# Fitting an antibody to a cyanobacterial response regulator domain

The surface our antibody covers is mostly helical, with a run of acidic side chains, several glutamines, small hydrophobic patches and a lysine on a neighbouring loop. It belongs to a response regulatory domain-containing protein from Cyanobacteriota.

Here is the target: MALVLIIDDAAFSRRMIRKFLQVDGYEILEASNGREGLEMVHKHQPNCVLADILMPEMNGFEFLQALQDEQLKIPTIIISADIQDGSRNQSYQLGAVNFINKPPKESELRAAVQQVLNTKE

And here is the starting antibody Fv: VH: QVQLVQSGAEVKKPGASVKVSCKASGYTSKFGSYHWVRQAPGQGLEWMGRILLSFDSTKYAPRLQDRVTMTRDTSTSTVYMELSSLRSEDTAVYYCARKEPITSLGDEQKFYWGQGTTVTVSS VL: DVVMTQSPLSLPVTLGQPASISCKSSQSLVNIGGFTLLNWFQQRPGQSPRRLIYKVSNRASGVPDRFSGSGSGTDFTLKISRVEAEDVGVYYCMQSTELPPTFGQGTRLEIK

In silico complex, binder last:
Amino acid sequence: MALVLIIDDAAFSRRMIRKFLQVDGYEILEASNGREGLEMVHKHQPNCVLADILMPEMNGFEFLQALQDEQLKIPTIIISADIQDGSRNQSYQLGAVNFINKPPKESELRAAVQQVLNTKE
Amino acid sequence: QVQLVQSGAEVKKPGASVKVSCKASGYTSKFGSYHWVRQAPGQGLEWMGRILLSFDSTKYAPRLQDRVTMTRDTSTSTVYMELSSLRSEDTAVYYCARKEPITSLGDEQKFYWGQGTTVTVSS
Amino acid sequence: DVVMTQSPLSLPVTLGQPASISCKSSQSLVNIGGFTLLNWFQQRPGQSPRRLIYKVSNRASGVPDRFSGSGSGTDFTLKISRVEAEDVGVYYCMQSTELPPTFGQGTRLEIK
Repeated sequence: MALVLIIDDAAFSRRMIRKFLQVDGYEILEASNGREGLEMVHKHQPNCVLADILMPEMNGFEFLQALQDEQLKIPTIIISADIQDGSRNQSYQLGAVNFINKPPKESELRAAVQQVLNTKE
Repeated sequence: QVQLVQSGAEVKKPGASVKVSCKASGYTSKFGSYHWVRQAPGQGLEWMGRILLSFDSTKYAPRLQDRVTMTRDTSTSTVYMELSSLRSEDTAVYYCARKEPITSLGDEQKFYWGQGTTVTVSS
Repeated sequence: DVVMTQSPLSLPVTLGQPASISCKSSQSLVNIGGFTLLNWFQQRPGQSPRRLIYKVSNRASGVPDRFSGSGSGTDFTLKISRVEAEDVGVYYCMQSTELPPTFGQGTRLEIK
């Protein structure tokens, strides 16, 4: 059973993402900011992370950087309302494996997570 | 602008310990990392370890891990490297380096070095 | 540990001429997401190191454009298009893709 961590400070966003992913049978963890998210990564070693950029305490860029600094090889998809090309490019430069605009479409989100979990092989 | 100021030169005898400080002045993020790198006379750079500020998580070079400890004092923006059971081959310049996280769109990741601290181990 | 091997270890260069330094890793440095955490540092005589290049080919702020980095996988190169007197020093590659981060042995650049 694959373990997916959702990091987003908006409870509605987390619930929508969880609802979309429930049909695929993942175990879902949630965090409300990047610091909590990083703590959950240390404790649970998720197979995939879905993270927002704009979050209190530790934002999505800082979270991605922390994974690099710790040499943690956990695939992370950014899901963000910030549609600027700069945000997409910087997310990839920091190691994001995909970038999805908010609000995510269910089919796009599910395909992106499946791709991440299937290509780990 | 971040400046890293390290403690002054030290002379130690074999078997002693040394604790080098590295104080950041100017604004720094509460995240990111500090690294310690040493350089023996006429030699190359050797990574000793790092401390990550999010949880004070440390990792040390395997050949030093039994003798090195890295800590920090958040109230003074200071990190410390302590090396115990000193030997003559520990004579080196010890550098701290600060790796800032990228916090905003368009930021370059900043990397700052301290001035170095000479530690001489002699009988 | 990932071993980083530089060549040459000593590089005498005539002023104004190009210089090239090779760095090879004992294993691929490609990280998740397809990028590589390969850095180049310069240490001038009597000074602390400074970062020249990060992520293989990106110049750090304030680094002259005569410095360039390239490479992929296990093979990396630092080039100086026209060596100037201020370029004298030792150059180190360093990988931080894998724990522990490791440096190459250094390449001493000197003016003939």

Nothing here is measured in a laboratory: structures and binding effects alike are computed predictions. Antibody residues carry the label VH or VL, and unlabelled residues are the target's. Numbering is sequential along each chain. Each round mutates the best design so far, which we call the parent.

## Round 1: VH Leu52→Trp and Leu105→Ile

With VH Trp52 and Ile105, predicted binding is stronger, and this design becomes the parent. In CDR-H2, VH Leu52 rests against Glu70 alone, whereas the broad tryptophan ring also covers Ala66 and Asp69 and hydrogen-bonds to Glu70. In CDR-H3, the isoleucine keeps Gly86 and Ser87 and reaches hydrophobic Phe61. VH Ser33 and Arg50 gain hydrogen bonds to Asp69, though some contacts elsewhere go. Fuller packing probably helps, but we cannot divide the credit.

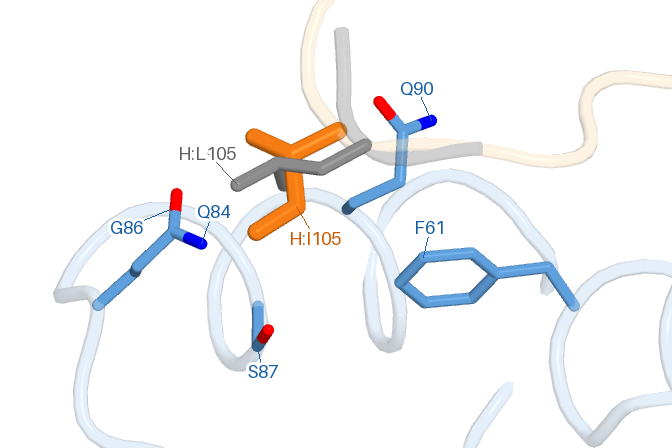
VH Leu105→Ile beside Phe61, Gly86 and Ser87, with the old side chain gray, the new one orange and target residues blue. Dashes in these pictures mark polar contacts in a single prediction; the discussion ignores those that don't recur across predictions.

## Round 2: VH Phe31→Pro and Trp52→Tyr, VL Gly33→Met

This combination scores far below the parent. The proline meets Glu62 but gives up the phenylalanine's packing against Glu57 and Met58. The tyrosine touches only Glu70, without a hydrogen bond, while the methionine settles against Gly95. Lost aromatic coverage is a plausible cause.

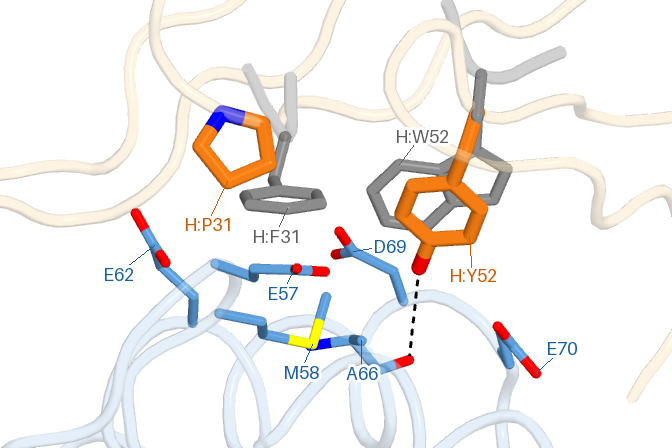
VH Trp52→Tyr and Phe31→Pro with Glu57, Met58, Ala66 and Glu70.

## Round 3: VL Glu98→Gln

Glutamine at VL 98 makes predicted binding much weaker. The parent's glutamate, in CDR-L3, forms a salt bridge with Lys73. Glutamine is similar in size but neutral, so the charge seems important. The variant cannot be placed reliably, leaving its contacts unknown.

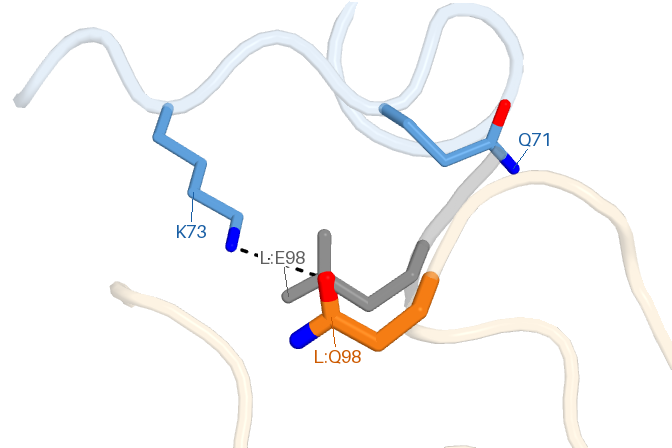
VL Glu98→Gln near Gln71 and Lys73.

## Round 4: VL Ser96→Thr

Threonine at VL 96 scores about level with the parent, so serine stays. Both hydrogen-bond to Gln71 through their backbone, which may be why an extra methyl group matters little.

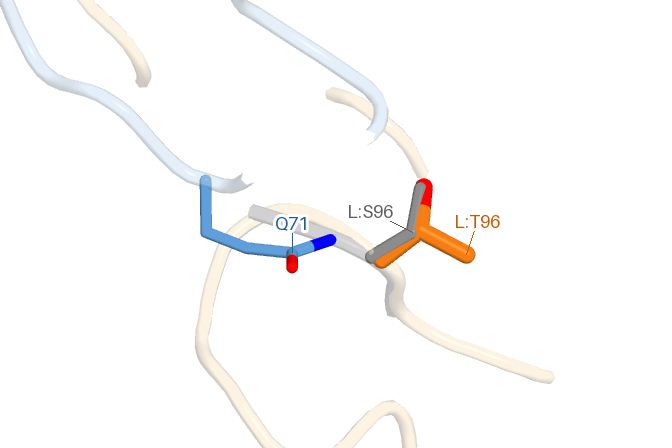
VL Ser96→Thr beside Gln71.

## Round 5: VL Phe35→Val

Valine at VL 35 scores above the parent and is carried forward. The phenylalanine, in CDR-L1, lies across Gln68, Leu94 and Gly95; valine sits against Gln93 instead. This mutation comes alone and earns the credit, although the contacts do not explain why the exchange helps.

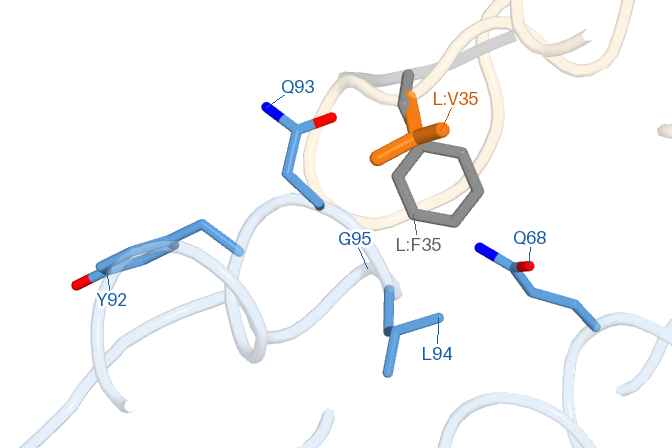
VL Phe35→Val among Gln68, Gln93, Leu94 and Gly95.

## Round 6: VH Phe31→Tyr, Ser54→Asn and Ile102→Pro

Together, these give stronger predicted binding and a new parent. In CDR-H1, tyrosine preserves the ring's contacts with Glu57 and Met58, reaches Arg35 and hydrogen-bonds to Glu57, presumably through its hydroxyl. The asparagine loses serine's backbone hydrogen bond to Arg35.

The proline keeps Leu94, leaves Gln90 and trades a backbone hydrogen bond to Gln65 for packing; it may also stiffen CDR-H3. Elsewhere, VH Ser29 gains a hydrogen bond to Glu62. No single mutation can claim the improvement.

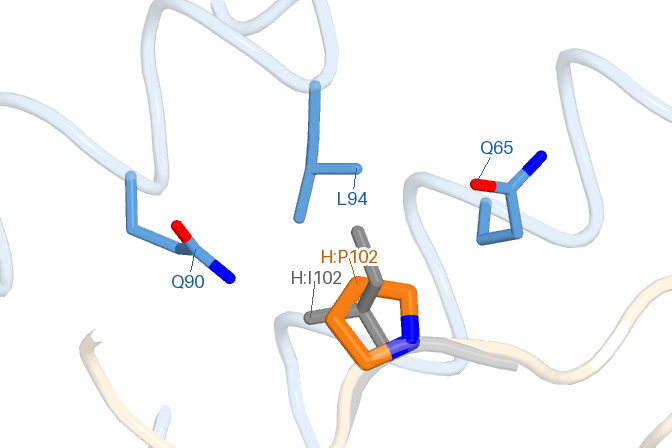
VH Ile102→Pro with Gln65, Gln90 and Leu94.

## Round 7: VH Pro101→Asp, VL Val35→Ile

Predicted binding is far weaker for this pair. In the parent, VH Pro101 lies against Glu62 and Gln65, and VL Val35 against Gln93; the variant has no dependable bound structure. Removing proline may loosen the loop, and Glu62 may repel aspartate, but the isoleucine could contribute too.

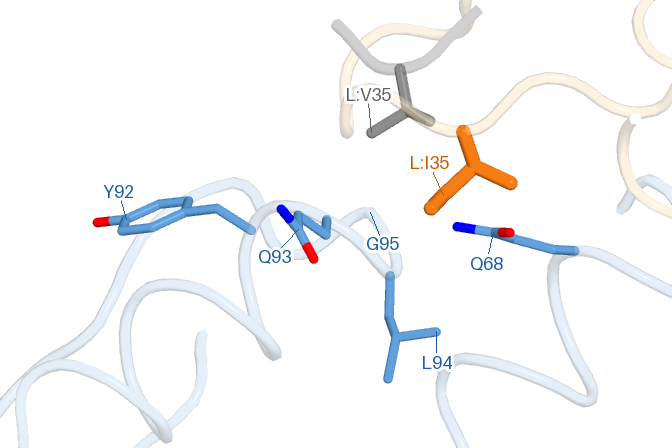
VL Val35→Ile near Gln68, Gln93 and Leu94.

## Round 8: VH Pro101→Ser, VL Val35→Lys and Glu98→Ser

These mutations put the design far below the parent, and its placement is uncertain. They replace the proline against Glu62 and Gln65, the valine against Gln93 and the acid paired with Lys73. Round 3 suggests that losing the acid could be enough.

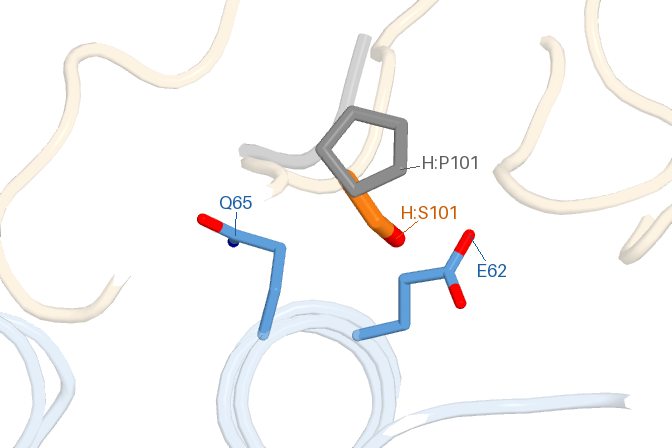
VH Pro101→Ser beside Glu62 and Gln65, with the variant laid onto the parent's pose.

## Round 9: VH Tyr31→Gln, VL Leu99→Ser

With VH Gln31 and VL Ser99, predicted binding weakens. Glutamine hydrogen-bonds to the backbone of Glu57 and touches Met58 and Glu62, but no longer Arg35. The neighbouring salt bridge from VH Lys30 to Glu57 also disappears. Serine still meets Gln71, as leucine does, so the visible losses point toward VH 31 without isolating it.

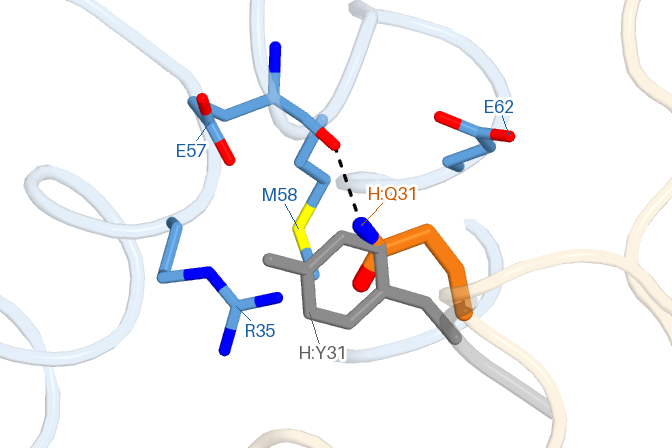
VH Tyr31→Gln with Arg35, Glu57, Met58 and Glu62.

## Round 10: VH Trp52→Phe and Asn54→Ala, VL Glu98→Leu

The variant scores far below the parent and docks differently. VH 52 leaves Ala66, Asp69 and Glu70 for Gln65 and Leu94, while VH 54 grazes Gln90 instead of Arg35. VL Leu98 only brushes Gln71. Neither the hydrogen bond to Glu70 nor the salt bridge to Lys73 is possible with the new side chains, which may free the antibody to move.

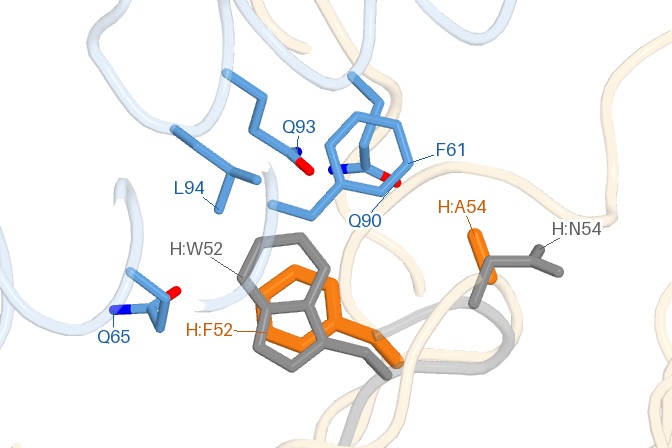
VH Trp52→Phe and Asn54→Ala near Gln65, Gln90 and Leu94, with the parent laid onto the variant's pose.

## Round 11: VH Tyr31→Phe and Trp52→Leu, VL Val35→Ile

Here predicted binding is much weaker. The antibody shifts, taking VH 31 from the Glu57 patch to Gln93, and neither VH Leu52 nor VL Ile35 holds a stable contact. Both VH mutations restore starting residues, plausibly undoing earlier gains, though the isoleucine remains a suspect.

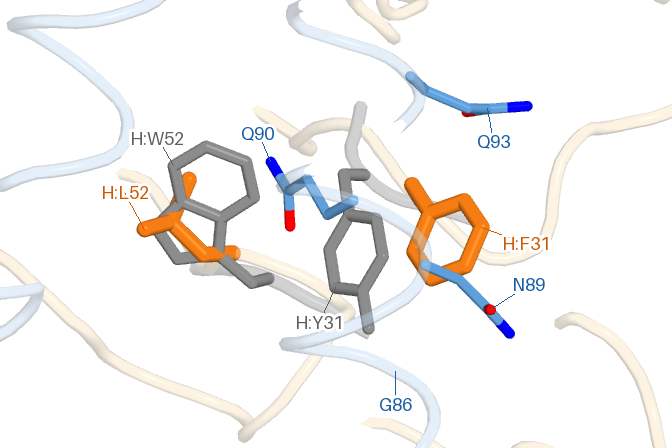
VH Tyr31→Phe and Trp52→Leu with Gln90 and Gln93, the parent superimposed on the variant.

## Round 12: VH Tyr31→Asp and Pro102→Val, VL Asn31→Gln

This set lands far below the parent. Aspartate forms a salt bridge with Arg35, but sacrifices the ring's packing and brings negative charge close to Glu62. Valine retains Gln65 and Leu94 and adds backbone hydrogen bonds to Glu62 and Gln65. The longer VL Gln31 loses asparagine's hydrogen bond to Lys73. Apparently the new bonds cannot offset the losses and repulsion.

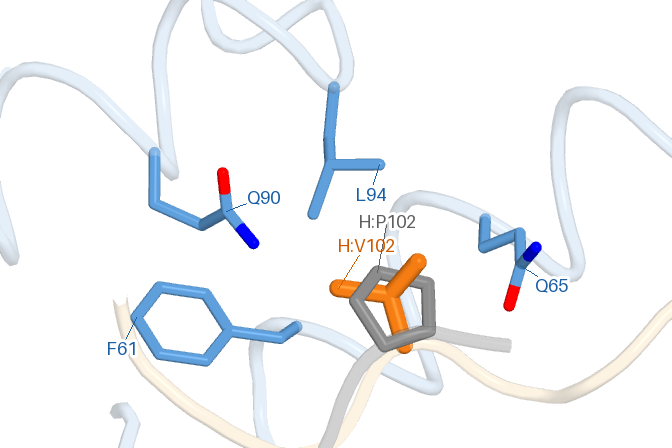
VH Pro102→Val among Phe61, Gln65, Gln90 and Leu94.

## Round 13: VH Phe55→Glu, Ser57→His and Pro101→Glu

Much weaker predicted binding follows, with no trustworthy model of the complex. In the parent, VH Phe55 covers Leu38, Glu39 and His42, VH Ser57 hydrogen-bonds to Glu70, and VH Pro101 touches Glu62 and Gln65. Both new glutamates would therefore face acids, a likely mismatch.

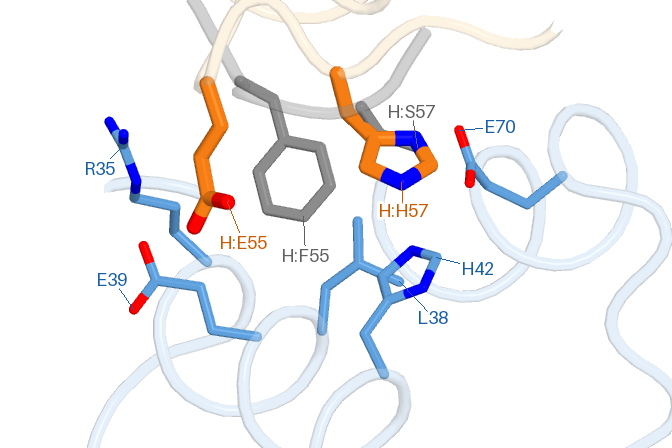
VH Phe55→Glu and Ser57→His near Leu38, Glu39, His42 and Glu70, with the variant laid onto the parent's pose.

## Round 14: VH Tyr31→Gly and Trp52→Tyr, VL Ser96→Arg

The result scores far below the parent. Glycine holds none of the tyrosine's contacts. VH Tyr52 keeps Ala66 and hydrogen-bonds to Asp69, but loses Glu70. The arginine preserves the backbone bond to Gln71 and adds a salt bridge to Asp69, seemingly too little to replace the aromatic packing.

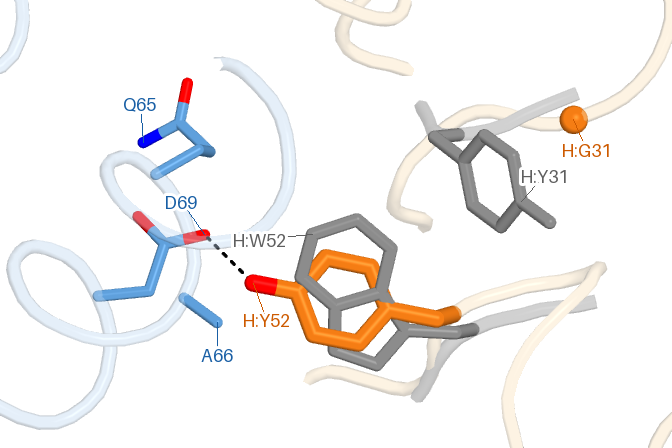
VH Trp52→Tyr and Tyr31→Gly with Gln65, Ala66 and Asp69, the parent superimposed on the variant.

## What this target wants

The best design comes from round 6 and scores far above the start. It carries VH Phe31→Tyr, Leu52→Trp, Ser54→Asn, Ile102→Pro and Leu105→Ile, plus VL Phe35→Val.

Its sequence is: VH: QVQLVQSGAEVKKPGASVKVSCKASGYTSKYGSYHWVRQAPGQGLEWMGRIWLNFDSTKYAPRLQDRVTMTRDTSTSTVYMELSSLRSEDTAVYYCARKEPPTSIGDEQKFYWGQGTTVTVSS VL: DVVMTQSPLSLPVTLGQPASISCKSSQSLVNIGGVTLLNWFQQRPGQSPRRLIYKVSNRASGVPDRFSGSGSGTDFTLKISRVEAEDVGVYYCMQSTELPPTFGQGTRLEIK

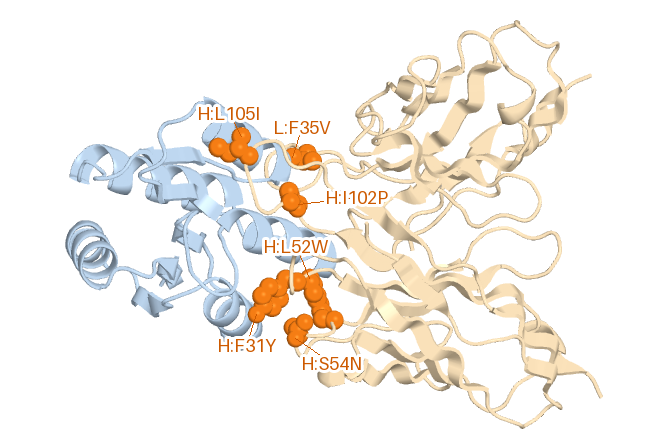
The whole final complex, target pale blue and antibody pale orange, with side chains that differ from the start as orange spheres.

The predictions favor aromatic rings that also hydrogen-bond to the target's acids: VH Tyr31 at Glu57 and VH Trp52 at Glu70. In CDR-H3, they favor compact nonpolar residues, with VH Pro101, Pro102 and Ile105 covering the area around Phe61, Gln65 and Leu94. These preferences rest on combined mutations. Single mutations support a negative charge at VL 98, facing Lys73, and valine over phenylalanine at VL 35.

The predictions argue against shrinking the rings at VH 31 and 52, neutralizing VL Glu98, or placing acids near Glu39 and Glu62. They favor preserving the packing together with the existing charge pairs, including VH Lys30 with Glu57, VH Arg50 with Glu70 and VH Lys99 with Asp69.